Researcher: The target is an oxidoreductase of the aldo/keto reductase family from Teladorsagia circumcincta.

Target sequence: MIDEGKVTRPELFITTKVWITHEHPDDTEGAIRESLRKLNMNYVDLYLSHMPTCFNHDMTAQNKSVTVKDIWHGLEGVYKKGLTRAIGVSNWNGEQIERVLKSATVPIHNLQVELHLYWPQHELHEICKKHNISLTSYATLGSPGRANFMAE

Starting minibinder: QPNFSKGILDVEMPSGEEITAVFDASGMTEEEFRSKVASDKFKDAIKKFFGSDDITLTPRVVRQ

This is the structural model for those sequences.
């Protein structure tokens, strides 16, 4: 428990996300290593795809040749290198999750959705339960003290 | 629920990097958690850990 005025790395479970400009599988390792450098860390506990879409580096166009399977493949790569201890997705729908799971070599460990959309997503709760995916939410409105719910 | 096991900090680095840090808050009420994370002692410990005085911290709780 953190309450002695000193914080150590093992006491914290650290989550960050890859942005849509770097969700091409060739960009995933560079993106997580830059995040690790900025955070002064050697690993994160959970690394998430920010959204199920990939854009070019200057944000002018979606790269439609990059599928959700490709995005997941990039995440699997950084997981297997030990740069993150778990991998998951954010803002993906059930069809995208099921499509990826057909060929995934690493299970999806977590699904994160926006908090005010969390409760209407009954299908996502069922899919997460079916596949043993932890379900969490994030707050986009900057509302301090919002409770997060985890499905597991 | 007055009791919960995990506390959450949303952290924004001066570089713009956004992270979520989760830590053990077993046995705390929400009011106790918020008082702790608002304290200068705790804030200074987090800033030292991330190596920056310019981080933004937003505390949240996770219910069991």
């Amino acid at each position: 428990m953190i309450d002695e005025g000193k914080v150590t790395r093992p006491e914290l479970f650290i989550t960050t996300k890859v942005w849509i400009t770097h969700e091409h599988p060739d960009d995933t390792e560079g993106a997580i290593r830059e995040s690790l450098r900025k955070l002064n860390m050697n690993y994160v506990d959970l690394y998430l795809s920010h959204m199920p879409t990939c854009f070019n580096h200057d944000m002018t166009a979606q790269n439609k040749s990059v599928t959700v399977k490709d995005i997941w493949h990039g995440l699997e790569g950084v997981y297997k290198k030990g740069l993150t201890r778990a991998i998951g997705v954010s803002n993906w729908n059930g069809e995208q999750i099921e499509r990826v799971l057909k060929s995934a070599t690493v299970p999806i460990h977590n699904l994160q959705v926006e908090l005010h959309l969390y409760w209407p997503q009954h299908e996502l709760h069922e899919i997460c339960k079916k596949h043993n995916i932890s379900l969490t939410s994030y707050a986009t409105l900057g509302s301090p003290g919002r409770a997060n719910f985890m499905a597991e | 629920q007055p009791n919960f096991s995990k506390g959450i900090l949303d952290v924004e680095m001066p570089s713009g990097e956004e992270i979520t840090a989760v830590f053990d808050a077993s046995g705390m009420t929400e009011e106790e958690f918020r008082s702790k994370v608002a304290s200068d002692k705790f804030k200074d410990a987090i800033k030292k850990f991330f190596g920056s005085d310019d981080i933004t911290l937003t505390p949240r709780v996770v219910r069991q």

Modeller: Every verdict on binding is a prediction from a modelled interface, with structures and outcomes alike computed rather than measured.

Researcher: The first trial changes the binder by S15D+E17I+R34K. What happens?

Modeller: It ranks about the same, so the starting design remains the parent, the one to beat. Binder loop residue 15 still rests against target K38. On the binder's second strand, I17 gives up glutamate's hydrogen bonds to target T16 and S35 but adds K38 to its packing against S35 and L39, which may compensate.

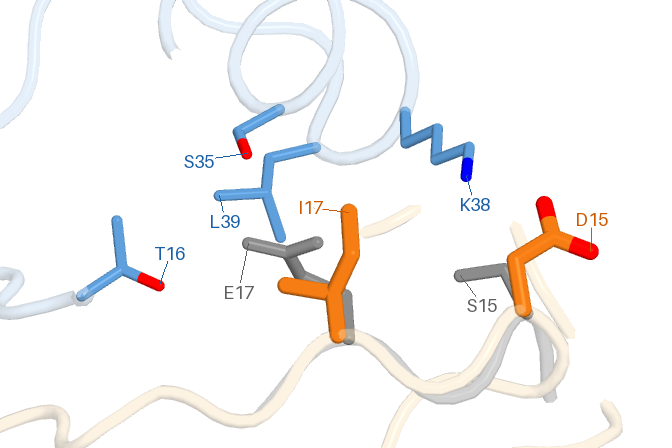
E17I and S15D near target T16, S35, K38 and L39, with old side chains gray, new ones orange and target residues blue. Throughout, dashed lines are the polar contacts of just the one model drawn; a bond that most other predictions lack is treated as absent in the text.

Researcher: What about I8H+E30H+R34Q+F49M?

Modeller: That ranks worse and is dropped. M49, on the binder's second helix, meets the same target residues as the phenylalanine: V7, T8, R9, L12 and M41. The other new side chains make no lasting contact. The binder shifts, bringing its P2 and F4 against target F13, but the contacts don't explain the decline.

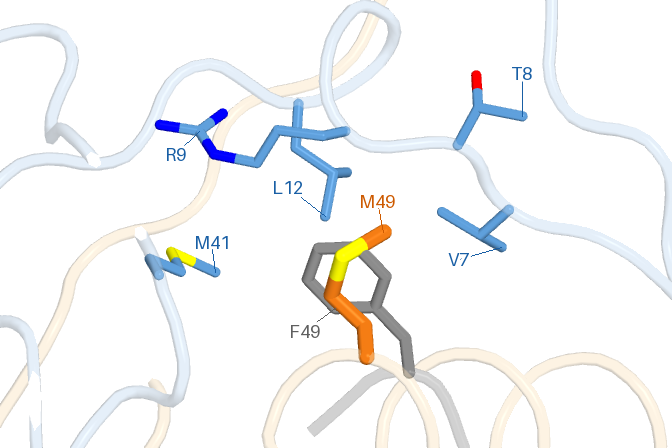
F49M with target V7, T8, R9, L12 and M41.

Researcher: How does M13L+I19V+V22E fare?

Modeller: It ranks better and becomes the parent. Binder L13, on the first strand, and V19, on the second, keep touching target L39, though the smaller valine loses I14. Binder E22 retains the backbone hydrogen bond with target F13 and now also lies against that residue. This may reinforce the strand pairing, but no change is isolated.

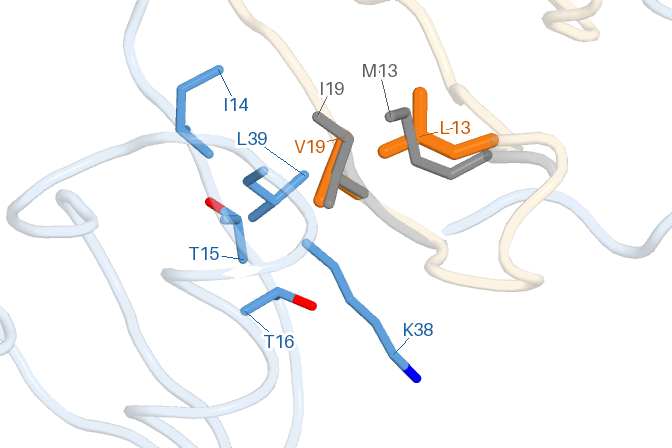
I19V and M13L with target I14, T15, T16, K38 and L39.

Researcher: And L13M+I46A+T58G?

Modeller: Far worse, so the parent stays. Binder M13 still meets target L39, while A46 loses isoleucine's faint contact with target V7. The binder moves, separating its F23 from target I2 and its F49 from T8. Shrinking a helix side chain and putting flexible glycine in a strand may loosen the binder's fold.

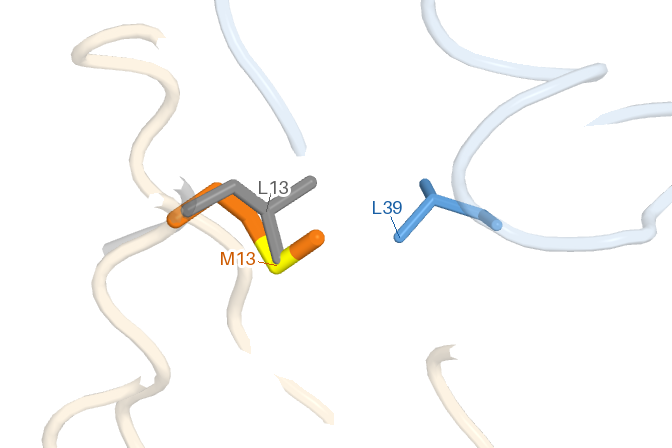
L13M beside target L39, with the old binder laid onto the new pose.

Researcher: What does D10I+L57Y do?

Modeller: It ranks about level and isn't kept. On the binder's first strand, I10 reaches target L141, where aspartate had no stable partner, and Y57 stays off the interface. The pose shifts, but the added hydrophobic contact brings no evident net benefit.

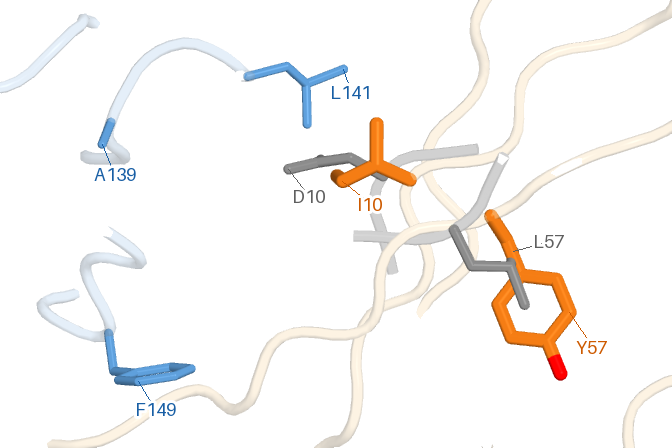
D10I and L57Y with target A139, L141 and F149.

Researcher: How about E12R+A21R+E22D+F23V?

Modeller: This ranks far worse and is discarded. The binder can't be placed reliably, so its new contacts are unknown. In the parent, binder A21 grazes target F13 and I14, E22 pairs with F13, and F23 rests on I2 and L12. Rewriting that stretch, including bulky, charged arginine for alanine, plausibly disrupts the strand pairing.

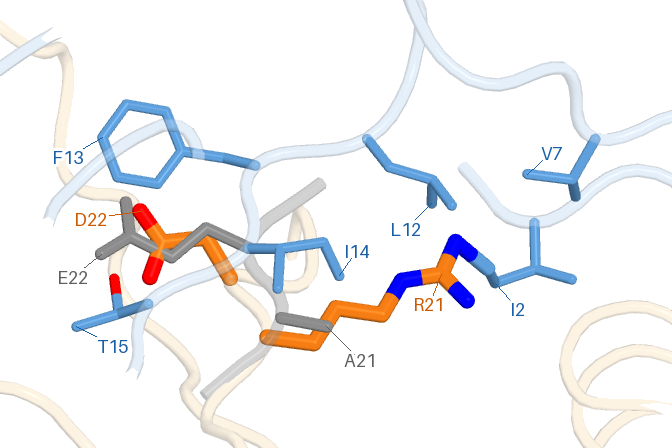
A21R and E22D with target I2, V7 and L12 through T15.

Researcher: What comes of F23I+R34Y+K36R+F49L?

Modeller: The set ranks better and is carried forward. Binder I23 keeps target L12 but loses I2. On the binder's first helix, Y34 has no settled contact, and R36 trades lysine's salt bridge with target D3 for a hydrogen bond to the backbone of target K6. Binder L49 releases target M41 and gains a backbone hydrogen bond to N40. The pose shifts, bringing binder V19 onto target T16, and binder F42 and A45 onto target V7. The gain may reflect this overall reseating.

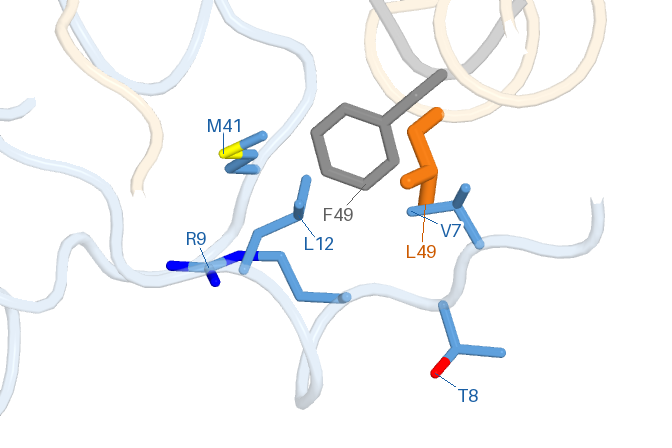
F49L with target V7, T8, R9, L12 and M41.

Researcher: And S35A+I55V?

Modeller: The ranking hardly moves, and the parent stands. Neither binder position holds a target contact before or after. Binder K41 and F42 pick up target G5 while binder A45 leaves V7, with no apparent net effect.

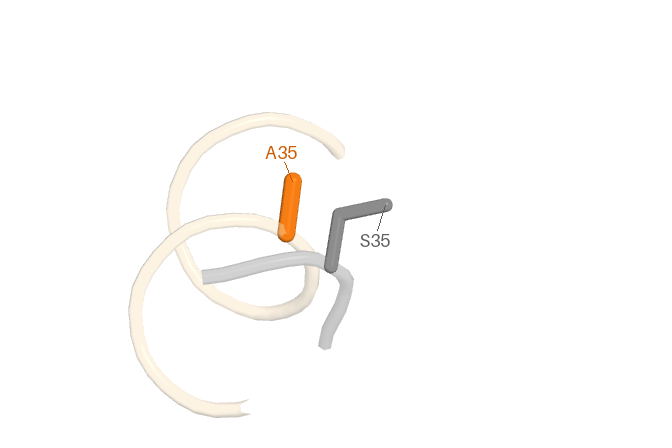
S35A, with no target residue close enough to draw.

Researcher: Where does E17K+F42M+R63W land?

Modeller: It ranks worse and is set aside. Binder K17 still hydrogen bonds to target T16 and S35 but stops packing against S35, K38 and L39, perhaps because it and target K38 are both positive. Binder M42 adds target I2 to V7, W63 loses arginine's marginal contacts, and binder R36 loses its bond to target K6, so the cause is uncertain.

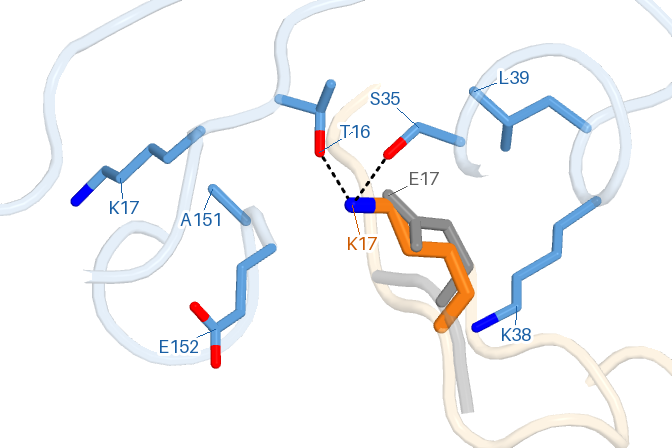
E17K with target residues including T16, S35, K38 and L39.

Researcher: What about L13Y+E32Q?

Modeller: Roughly a tie, so neither is adopted. Binder Y13 keeps leucine's contact with target L39 and adds a hydrogen bond to the backbone of K38, while binder Q32 stays clear. Binder E17 forms a salt bridge with target K38, but it and binder S15 lose their packing there, possibly cancelling the gains.

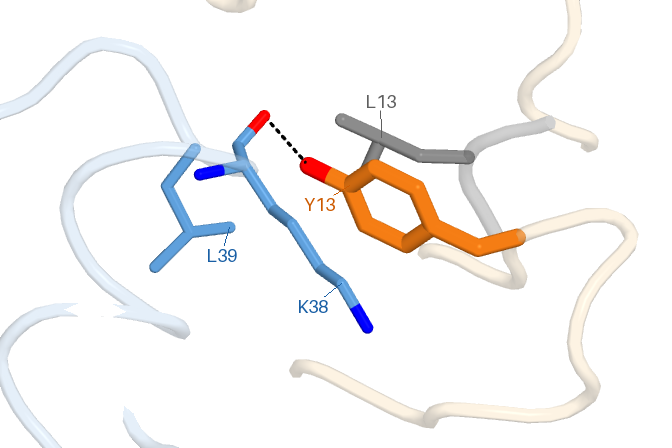
L13Y beside target K38 and L39.

Researcher: How does E18Y+L49M compare?

Modeller: It ranks better, giving a new parent. Binder Y18 keeps the backbone hydrogen bond to target T16, and tyrosine generally suits strands. Binder M49 retains leucine's contacts, including the bond to target N40, and regains M41, perhaps through its longer, flexible side chain. Binder K41 and F42 also settle against target G5, F42 with a backbone hydrogen bond. Either change could be responsible, and methionine at 49 appeared earlier in a losing combination.

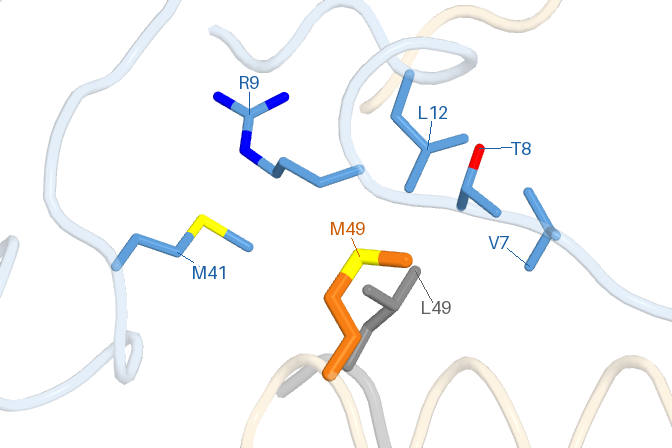
L49M with target V7, T8, R9, L12 and M41.

Researcher: What happens with T20N+R36E+K41Y+M49Y?

Modeller: The design ranks far worse and is dropped. Binder N20 preserves the backbone pairing with target T15. But the parent's R36 now bonds to the backbone of target E4 and K6 and forms a salt bridge with E11, whereas E36 only touches target M1. Binder Y41 swaps a salt bridge with target D3 for a hydrogen bond to G5, and Y49 loses target T8 and N40 as the pose shifts. Removing positive charge opposite this acidic patch probably contributes.

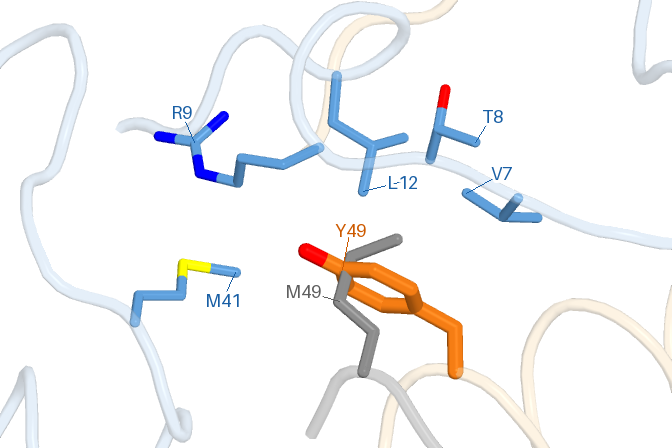
M49Y with target V7, T8, R9, L12 and M41.

Researcher: And V19Q+T20N+E22D+F42P?

Modeller: That also ranks far worse, leaving the parent in place. No dependable pose emerges. In the parent, V19 sits against target I14, T16 and L39, while binder T20, E22 and F42 bond backbone to backbone with target T15, F13 and G5. Polar glutamine may suit that largely hydrophobic patch poorly, asparagine and aspartate are weak strand formers, and proline can distort a helix. Any of these could matter.

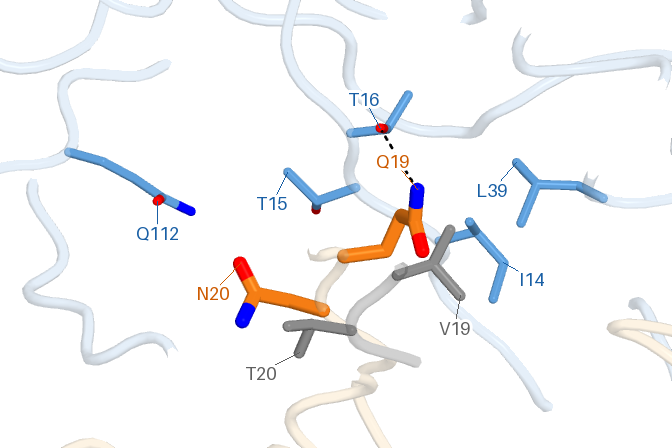
V19Q and T20N with target I14, T15, T16, L39 and Q112.

Researcher: What does L13Y+R36Y give?

Modeller: A worse ranking, so neither is kept. Binder Y13 still touches target L39. Y36 lies against target I2 and E4 without arginine's hydrogen bonds or salt bridge, and binder E17 leaves target S35 for a salt bridge with K38. Since L13Y was tolerated earlier, losing the arginine is the likelier cause, though the backgrounds differ.

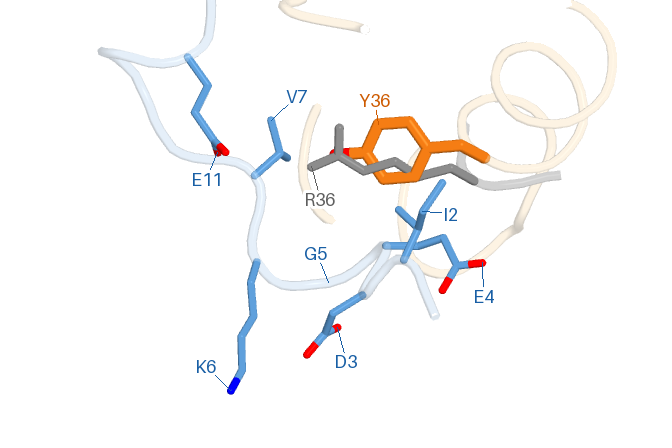
R36Y with target I2 through V7 and E11.

Researcher: How about E17Q+K41R+I46L?

Modeller: It ranks much the same, and the parent is retained. Binder Q17 keeps glutamate's contacts and also bonds to target T16, R41 preserves the salt bridge with target D3, and L46 still meets target V7. These conservative changes seem to supply equivalent chemistry.

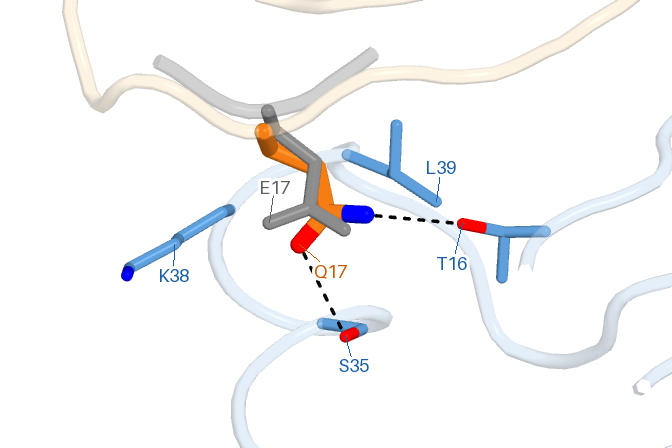
E17Q with target T16, S35, K38 and L39.

Researcher: Where does S15Q+E17V+V19L land?

Modeller: Worse than the parent, which stays. Binder Q15 lets go of target K38, while V17 touches only K38 and has no side-chain group to hydrogen bond with S35. Binder L19 keeps target I14 and L39 but loses T16, and binder Y18 loses its backbone bond to T16 too. This end of the strand pairing may be fraying.

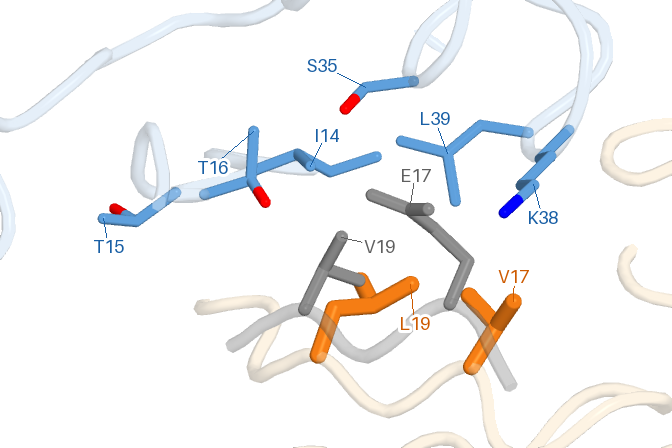
V19L and E17V with target I14, T15, T16, S35, K38 and L39.

Researcher: And Y18A+A21V?

Modeller: The pair ranks worse and isn't adopted. Binder A18 keeps the backbone bond to target T16, and V21 packs against target L12, which alanine only brushed. However, binder F42 loses target G5, and binder A45 replaces I46 against target V7. Valine's bulk might nudge the helix, or losing tyrosine might weaken the strand.

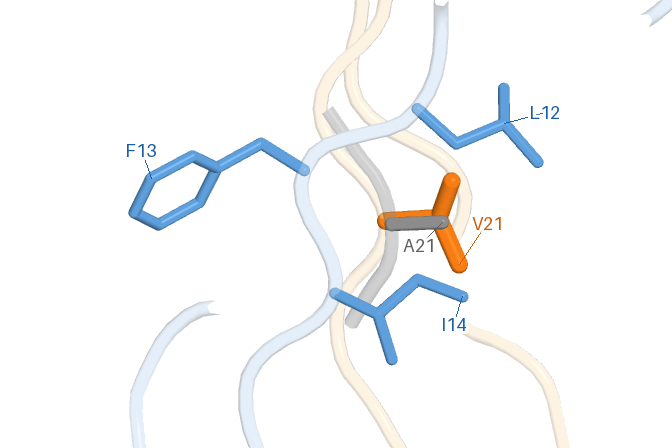
A21V with target L12, F13 and I14.

Researcher: Which design comes out best overall?

Modeller: The parent that E18Y+L49M produces. Relative to the start it carries M13L+E18Y+I19V+V22E+F23I+R34Y+K36R+F49M and ranks far better, with a confidently predicted interface.

Final sequence: QPNFSKGILDVELPSGEYVTAEIDASGMTEEEFYSRVASDKFKDAIKKMFGSDDITLTPRVVRQ

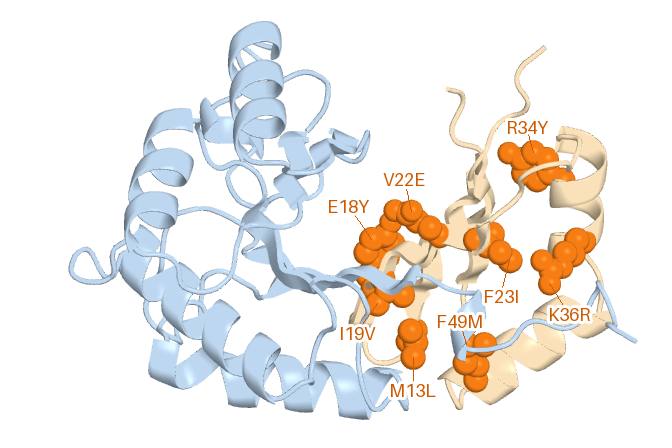
The whole final complex, with the target pale blue, the binder pale orange and side chains that differ from the start as orange spheres.

Researcher: So what does this target want from a binder?

Modeller: The predictions favor a binder strand whose positions 18, 20 and 22 make backbone hydrogen bonds to target T16, T15 and F13; the best design uses tyrosine, threonine and glutamate. Hydrophobic binder residues L13, V19 and I23 cover target L39, I14 and L12. Glutamate or glutamine at binder 17 suits target S35 and K38, although isoleucine is tolerated in the starting design.

They also favor a hydrophobic helix face, with binder F42 and I46 on target V7, F50 on target L39 and M41, and M49 reaching across target V7, L12 and M41. Positive side chains, arginine at binder 36 and lysine or arginine at 41, complement target E11 and D3.

Because the changes come in groups, the cautions are inferences. The predictions lean against lysine at binder 17, polar glutamine at 19, weak strand formers at 20 and 22, extra bulk at 21, lost positive charge at 36, proline at 42 and alanine at 46.